User: A phenylalanine in a loop marks this site on the hydrogenase maturation factor HypA. Here is the target: MHEYSIAARVAEIVRAASREHNRRVLSATVAVGPLSMVVPELLYEAWASVTANSELAGAELRIEHVPVRAVCLDCGHETESYTPFVECASCGSLRLKLQSGHELDVLHADLEDAPEDASGDCAAADRHRQ

The starting 72-residue minibinder is: SEEERRRRREERRREAQRLFGRLMAEFRASAEDEELRDVYLEQMMAFANAFPELRERFERFLRENAAFLFPQ

Predicted starting complex, target first:
């Protein structure tokens, strides 16, 4: 399944970050465009399956939806759409050149704050903001 | 609420059906512009992937337009 392969790749990326910083992964955020051919519901299901019985168990997948960006071939107006359908906002034309919409990228991972064994919470400990 | 979520899903389905039909019409109208036809196909494919009820409609469309669908 397409979504399973994507979830596995995301898990590999965030697992590496977890081990580098010796912290648990709380969540992973992925940018997804409407033309990426990713079904969000299936990606969430694949994520749960891929992360079960691993050090990533319980980590949340978050999807950040990014738009299709297009330039109208009839009038030059730039338009954005959060669905696979886009029409020029100025003239209604469907004659468009797509600039984006296929995004499928790991944006970041949110890691658990260092526990008391780091004791450096009072020192210059790195804290993950999110 | 669950009722609101169901209503929004049904509205999205109806809109997707209408927009899919518009893309099919634009594909037919653009026989001379392969790049535009590819854009319309990509949008139709994304709709068919997201809405199972459009998958059969898209597969039928592909069969009926096979002569135009060998861009490889």
């Amino acid at each position: 399944m397409h979504e399973y392969s994507i979830a596995a790749r995301v898990a590999e990326i965030v697992r590496a970050a977890s081990r580098e910083h010796n912290r648990r992964v709380l969540s992973a955020t992925v940018a997804v465009g409407p033309l990426s051919m990713v079904v969000p519901e299936l990606l969430y299901e694949a994520w749960a399956s891929v992360t079960a019985n691993s050090e990533l168990a319980g980590a949340e997948l978050r999807i950040e939806h990014v738009p299709v960006r297009a330039v109208c071939l009839d009038c030059g107006h730039e338009t954005e759409s959060y669905t696979p359908f886009v029409e020029c906002a100025s003239c209604g034309s469907l004659r468009l050149k797509l600039q984006s919409g296929h995004e499928l990228d790991v944006l970041h991972a949110d890691l658990e704050d260092a526990p008391e064994d780091a004791s450096g919470d009072c020192a210059a400990a790195d804290r993950h903001r999110q | 609420s669950e009722e609101e979520r169901r209503r929004r899903r049904e509205e999205r389905r109806r809109e997707a059906q209408r927009l899919f039909g518009r893309l099919m019409a634009e594909f037919r109208a653009s026989a001379e512009d392969e790049e535009l036809r590819d854009v319309y196909l990509e949008q139709m494919m994304a709709f068919a992937n997201a809405f199972p009820e459009l998958r059969e409609r898209f597969e039928r469309f592909l069969r009926e337009n096979a002569a135009f669908l060998f861009p490889q």

How does it sit?

Model: Binder helix 1 meets the target's F85, E87 and L94, while helix 2 runs across L35, M37, P84 and L98. All structures and effects here are computed, and none is confirmed by experiment.

User: The first mutant combines L19F, E26L and L36I. Binder L19 touches target F85, E26 touches L94, and L36 touches L73 and R95.

Model: It is predicted to be severely damaging. No reliable pose emerges, so the cause is unclear.

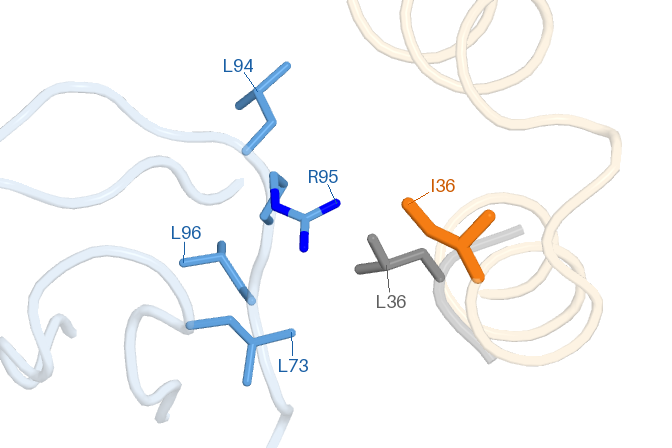
L36I, overlaid on the baseline pose near target L73 and R95, with the old side chain gray, the new orange and the target blue. Only one of the repeated predictions is pictured each time, with dashes for its possible hydrogen bonds; the text goes by what most predictions agree on, which may be fewer bonds.

User: What about L36I with Y40W and E42K? Y40 packs against target L94 and hydrogen-bonds to its backbone; E42 meets L35 and hydrogen-bonds to H102.

Model: The prediction is plainly damaging. W40 keeps both L94 contacts, but I36 loses R95, and K42 trades its partners for M37. Losing the H102 bond may contribute.

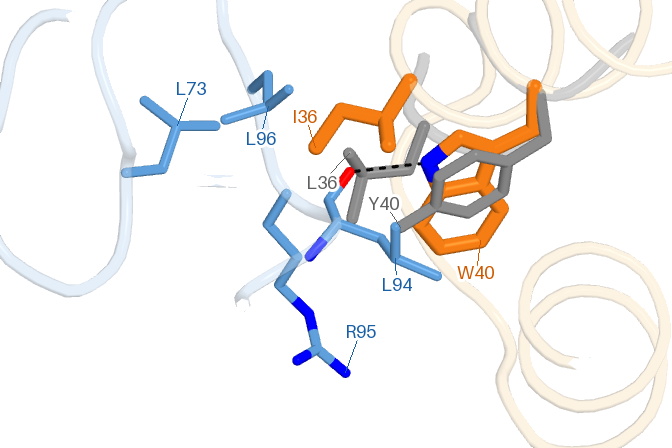
L36I and Y40W beside target L73, L94 and R95.

User: And Y40W with P71S, in a binder loop lacking steady target contact?

Model: That pair is predicted to be highly damaging, with no dependable pose. Tryptophan fits in the previous mutant, so its bulk alone is a poor explanation.

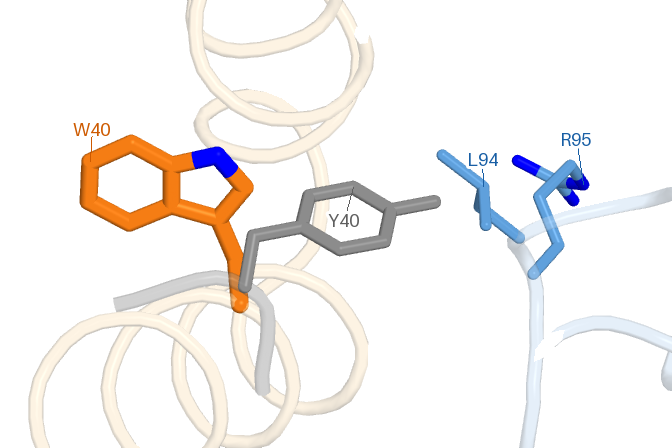
Y40W near target L94 and R95.

User: Next come M24E, V39A and Q72N. Only binder V39 has a steady partner, target L98.

Model: These are predicted to be advantageous, and all three enter the baseline. A39 still touches L98, which binder Q43 now reaches too; E24 and N72 stay off the interface. A smaller side chain may let helix 2 settle closer, though no mutation is isolated.

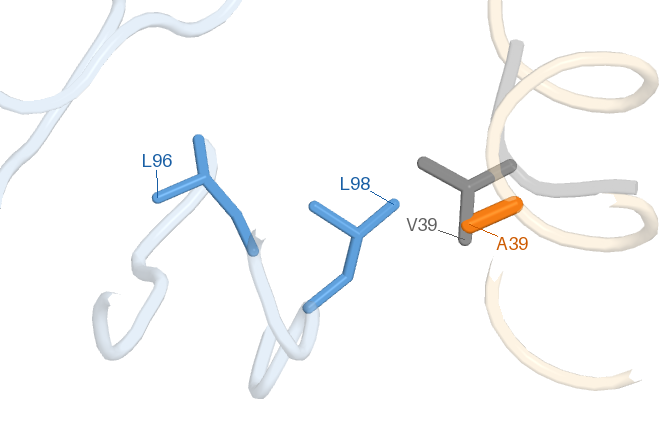
V39A beside target L96 and L98.

User: E26K and E35N? Binder E26 lies against target L94, and E35 grazes K97.

Model: Severely damaging, by prediction, and the binder has no convincing placement. Removing two acids and adding a lysine could be unfavorable near the target's R95 and K97.

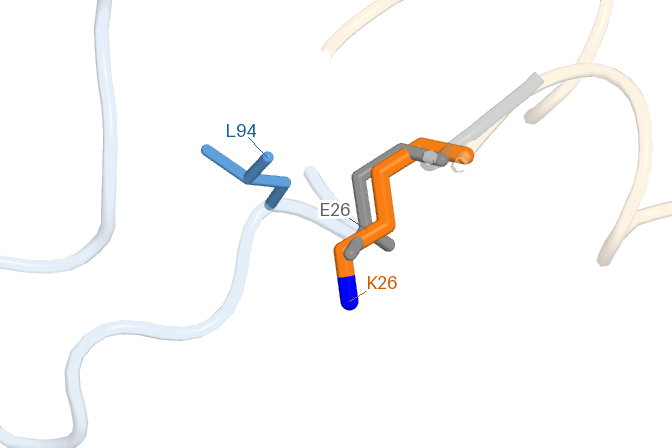
E26K next to target L94.

User: Suppose L19F and E26L, at the contacts with target F85 and L94, come without L36I.

Model: They are again predicted to be very damaging, with no trustworthy pose. L36I is thus unnecessary for the loss, and greasier side chains don't automatically suit hydrophobic partners.

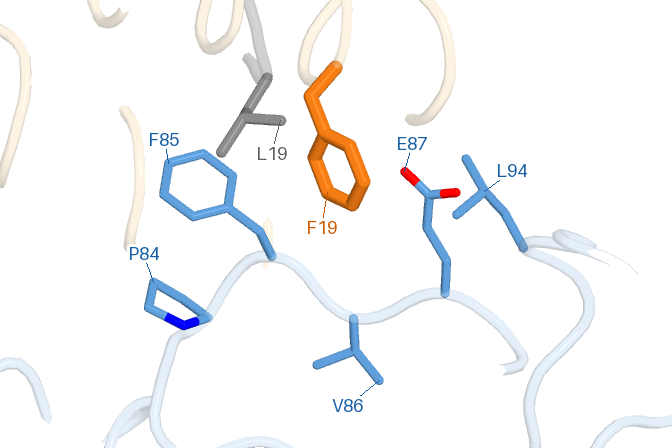
L19F near target F85, E87 and L94.

User: How about A39E and Q43K? Both binder residues touch target L98, and Q43 also packs on P84 and hydrogen-bonds to its backbone.

Model: Expect a strongly damaging effect. The pose is uncertain, but burying charges against leucine and proline is plausibly costly.

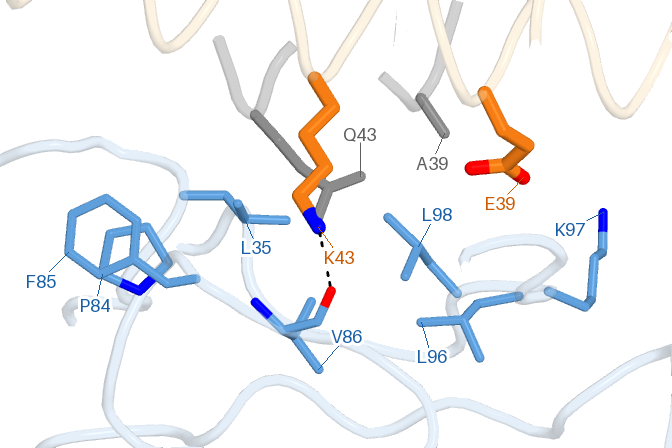
A39E and Q43K near target P84 and L98.

User: Take R22K, D33Q and L36K. Binder R22 touches target F85 and forms a salt bridge with E87, D33 brushes R95, and L36 contacts L73 and R95.

Model: This mutant is predicted to be heavily damaging, leaving no credible pose. Lysine lacks arginine's flat, multi-donor tip, and K36 might repel R95.

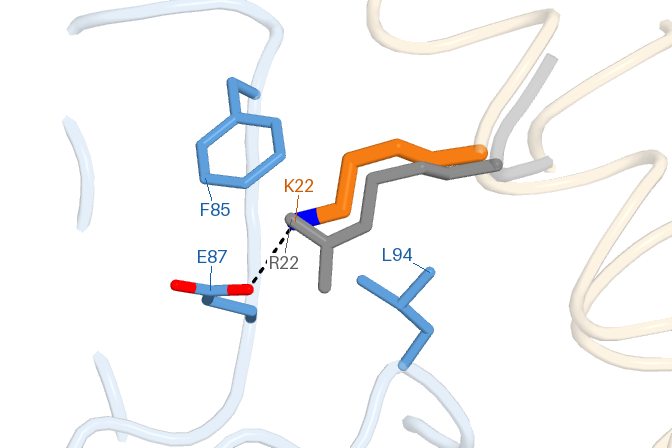
R22K beside target F85 and E87.

User: What if R22F accompanies F47Q? Binder F47 rests on target P84 and F85.

Model: The predicted effect is severely damaging, and no pose is dependable. Phenylalanine cannot form the salt bridge and glutamine removes a ring from a hydrophobic patch; either could matter.

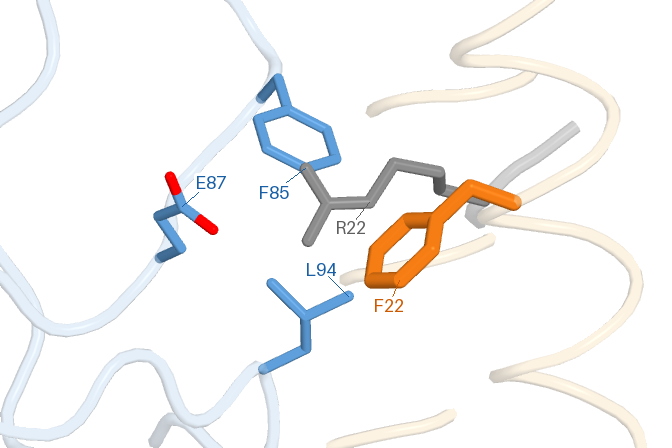
R22F, overlaid on the baseline pose, near target F85 and E87.

User: And E35I with F47Y, changing the light touch on target K97 and the ring against P84 and F85?

Model: They are predicted to be very damaging, without a settled pose. Tyrosine's hydroxyl may suit that patch poorly, but E35I could equally be responsible.

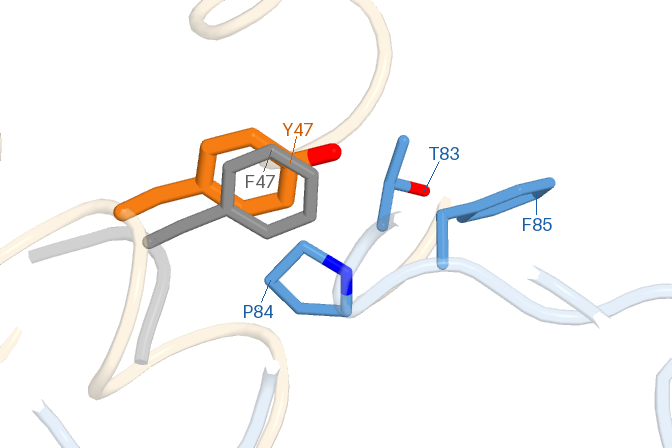
F47Y, overlaid on the baseline pose, near target P84 and F85.

User: L19Y, R22F and L23Y put rings at three binder positions touching target F85.

Model: The combination is predicted to be strongly damaging. The binder shifts: Y19 touches F85 and L94, F22 moves to L94 and R95, and Y23 has no steady partner. Binder E26 gains a salt bridge to R95, but Y40's hydrogen bond and A39's contact disappear. Three rings probably crowd F85.

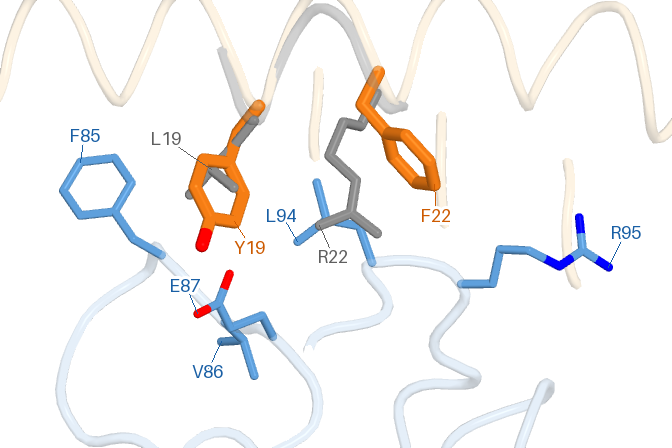
L19Y and R22F near target F85 and L94, with the old binder overlaid on the new pose.

User: Now N49F and F70E. Binder N49 touches target M37 and hydrogen-bonds to its backbone; F70 has no steady contact.

Model: The pair is predicted to be advantageous and joins the baseline. F49 packs against M37 without the hydrogen bond, and binder A46 gains L35. Aromatic rings pair well with methionine, a likely reason, although E70 may help from outside the interface.

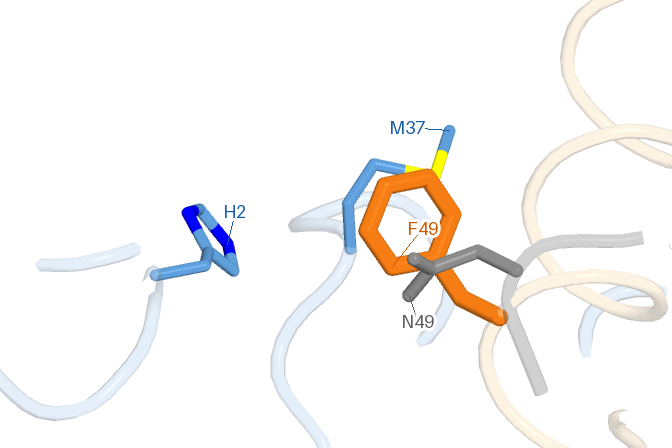
N49F beside target H2 and M37.

User: What of L19E, E26D and E35Y, at the contacts with target F85, L94 and K97?

Model: Predictions rate them highly damaging. E19 still touches F85 and Y35 packs against K97, but D26 loses L94 and binder A39 loses L98. Aspartate may be too short, and a charge probably suits F85 poorly.

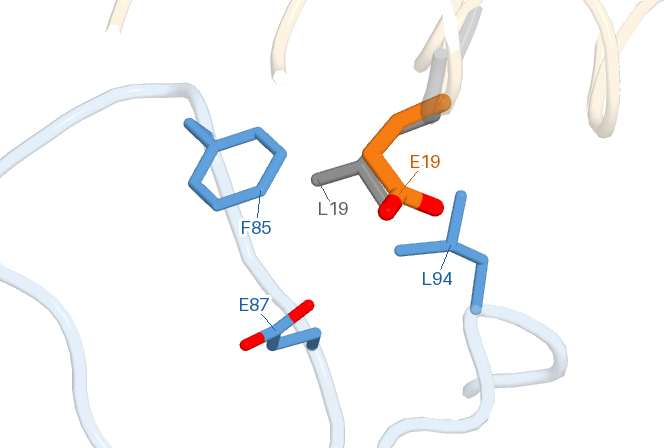
L19E near target F85 and E87, with the old binder overlaid on the new pose.

User: Consider Q43L, A46E and F47H. All three binder residues touch target P84; A46 also meets L35 and M37, and F47 meets F85.

Model: This is predicted to be severely damaging, with no reliable placement. Glutamate in alanine's snug hydrophobic spot is one plausible cause.

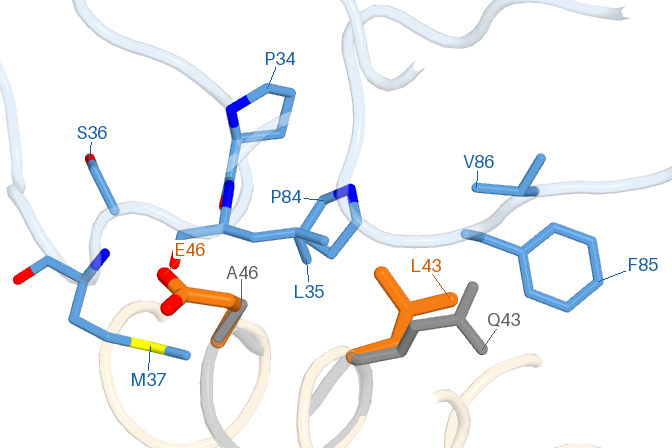
A46E and Q43L, overlaid on the baseline pose, near target L35, M37 and P84.

User: R8E and F47I? Binder R8 has no steady contact, while F47 covers target P84 and F85.

Model: Here the prediction is plainly damaging. I47 keeps both partners, yet binder R22 and L23 lose F85, and Y40 loses its hydrogen bond, despite new contacts elsewhere. The branched side chain may disturb packing around F85.

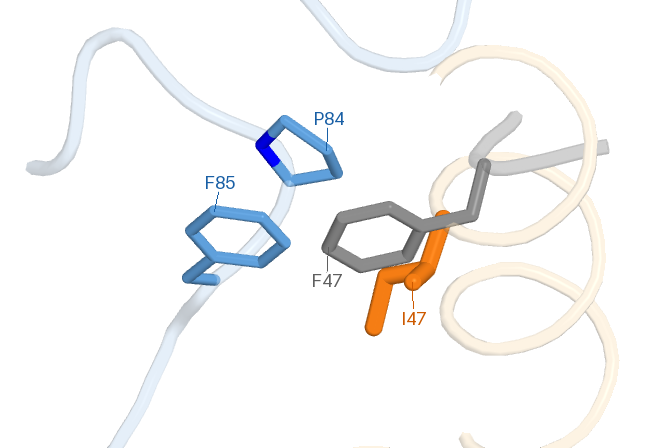
F47I against target P84 and F85.

User: Then L23S, F49A and A50M? Binder L23 touches target F85, F49 touches M37, and A50 skims the target's V39.

Model: They are predicted to be greatly damaging, and the pose is unresolved. Two hydrophobic contacts likely shrink, while methionine may not fit.

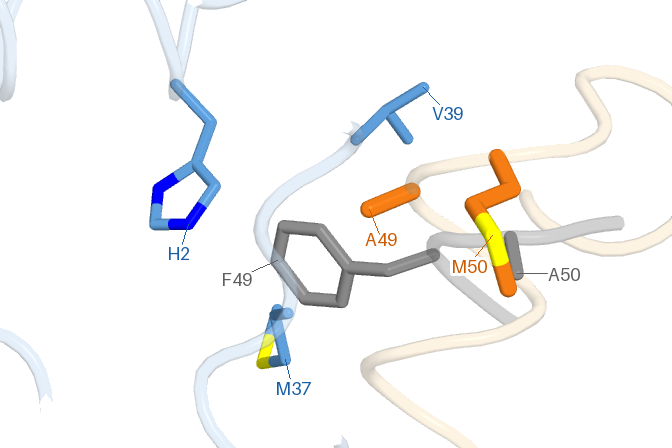
F49A and A50M near target H2, M37 and V39.

User: And E3S with A66P, in binder helices 1 and 3? Neither position has a steady target contact.

Model: These are predicted to be tolerated, with essentially no change, probably because both stay off the interface. The baseline stands.

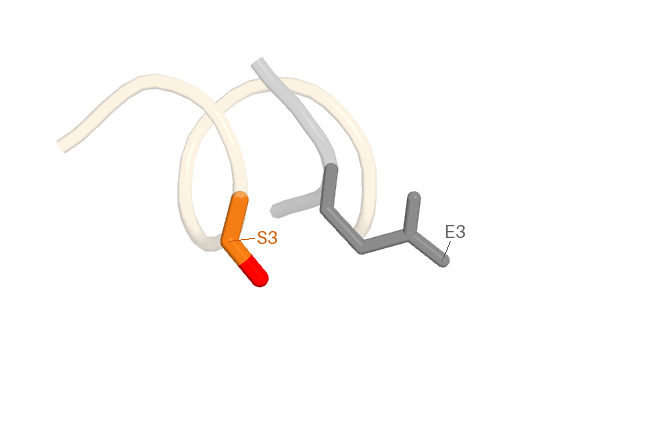
E3S, with no target residue close enough to draw.

User: Which design comes out best?

Model: The one carrying M24E, V39A, N49F, F70E and Q72N, predicted to be far better than the start, with a confidently modelled interface: SEEERRRRREERRREAQRLFGRLEAEFRASAEDEELRDAYLEQMMAFAFAFPELRERFERFLRENAAFLEPN

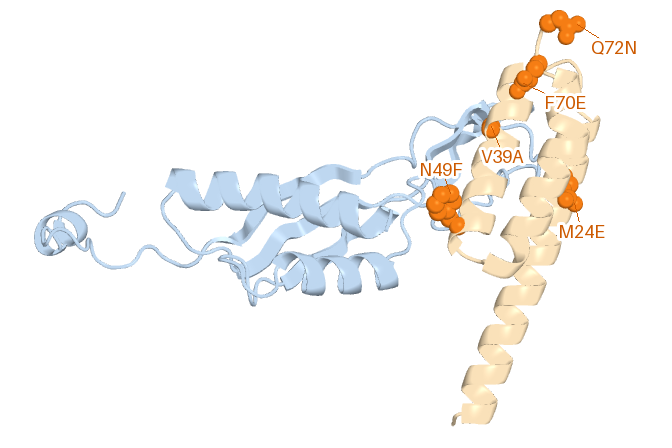
The final complex, with the target pale blue, the binder pale orange and the changed side chains as orange spheres.

User: What does this target want from a binder?

Model: The predictions favor surrounding target F85 with binder L19, L23 and F47, plus R22, which also pairs with E87. Target L94 takes the long E26 and Y40, whose side chain can both pack and hydrogen-bond. Along helix 2, they favor L36 against R95, E42 bonding to H102, and Q43 against P84. Alanines fit at 39, by L98, and at 46, by L35, M37 and P84, while M45 and F49 cover M37.

They disfavor crowding F85 with rings, burying charges at binder positions 19, 39, 43 or 46, and replacing R22, E26 or F47. Every mutant combines mutations, so these individual preferences remain inferences.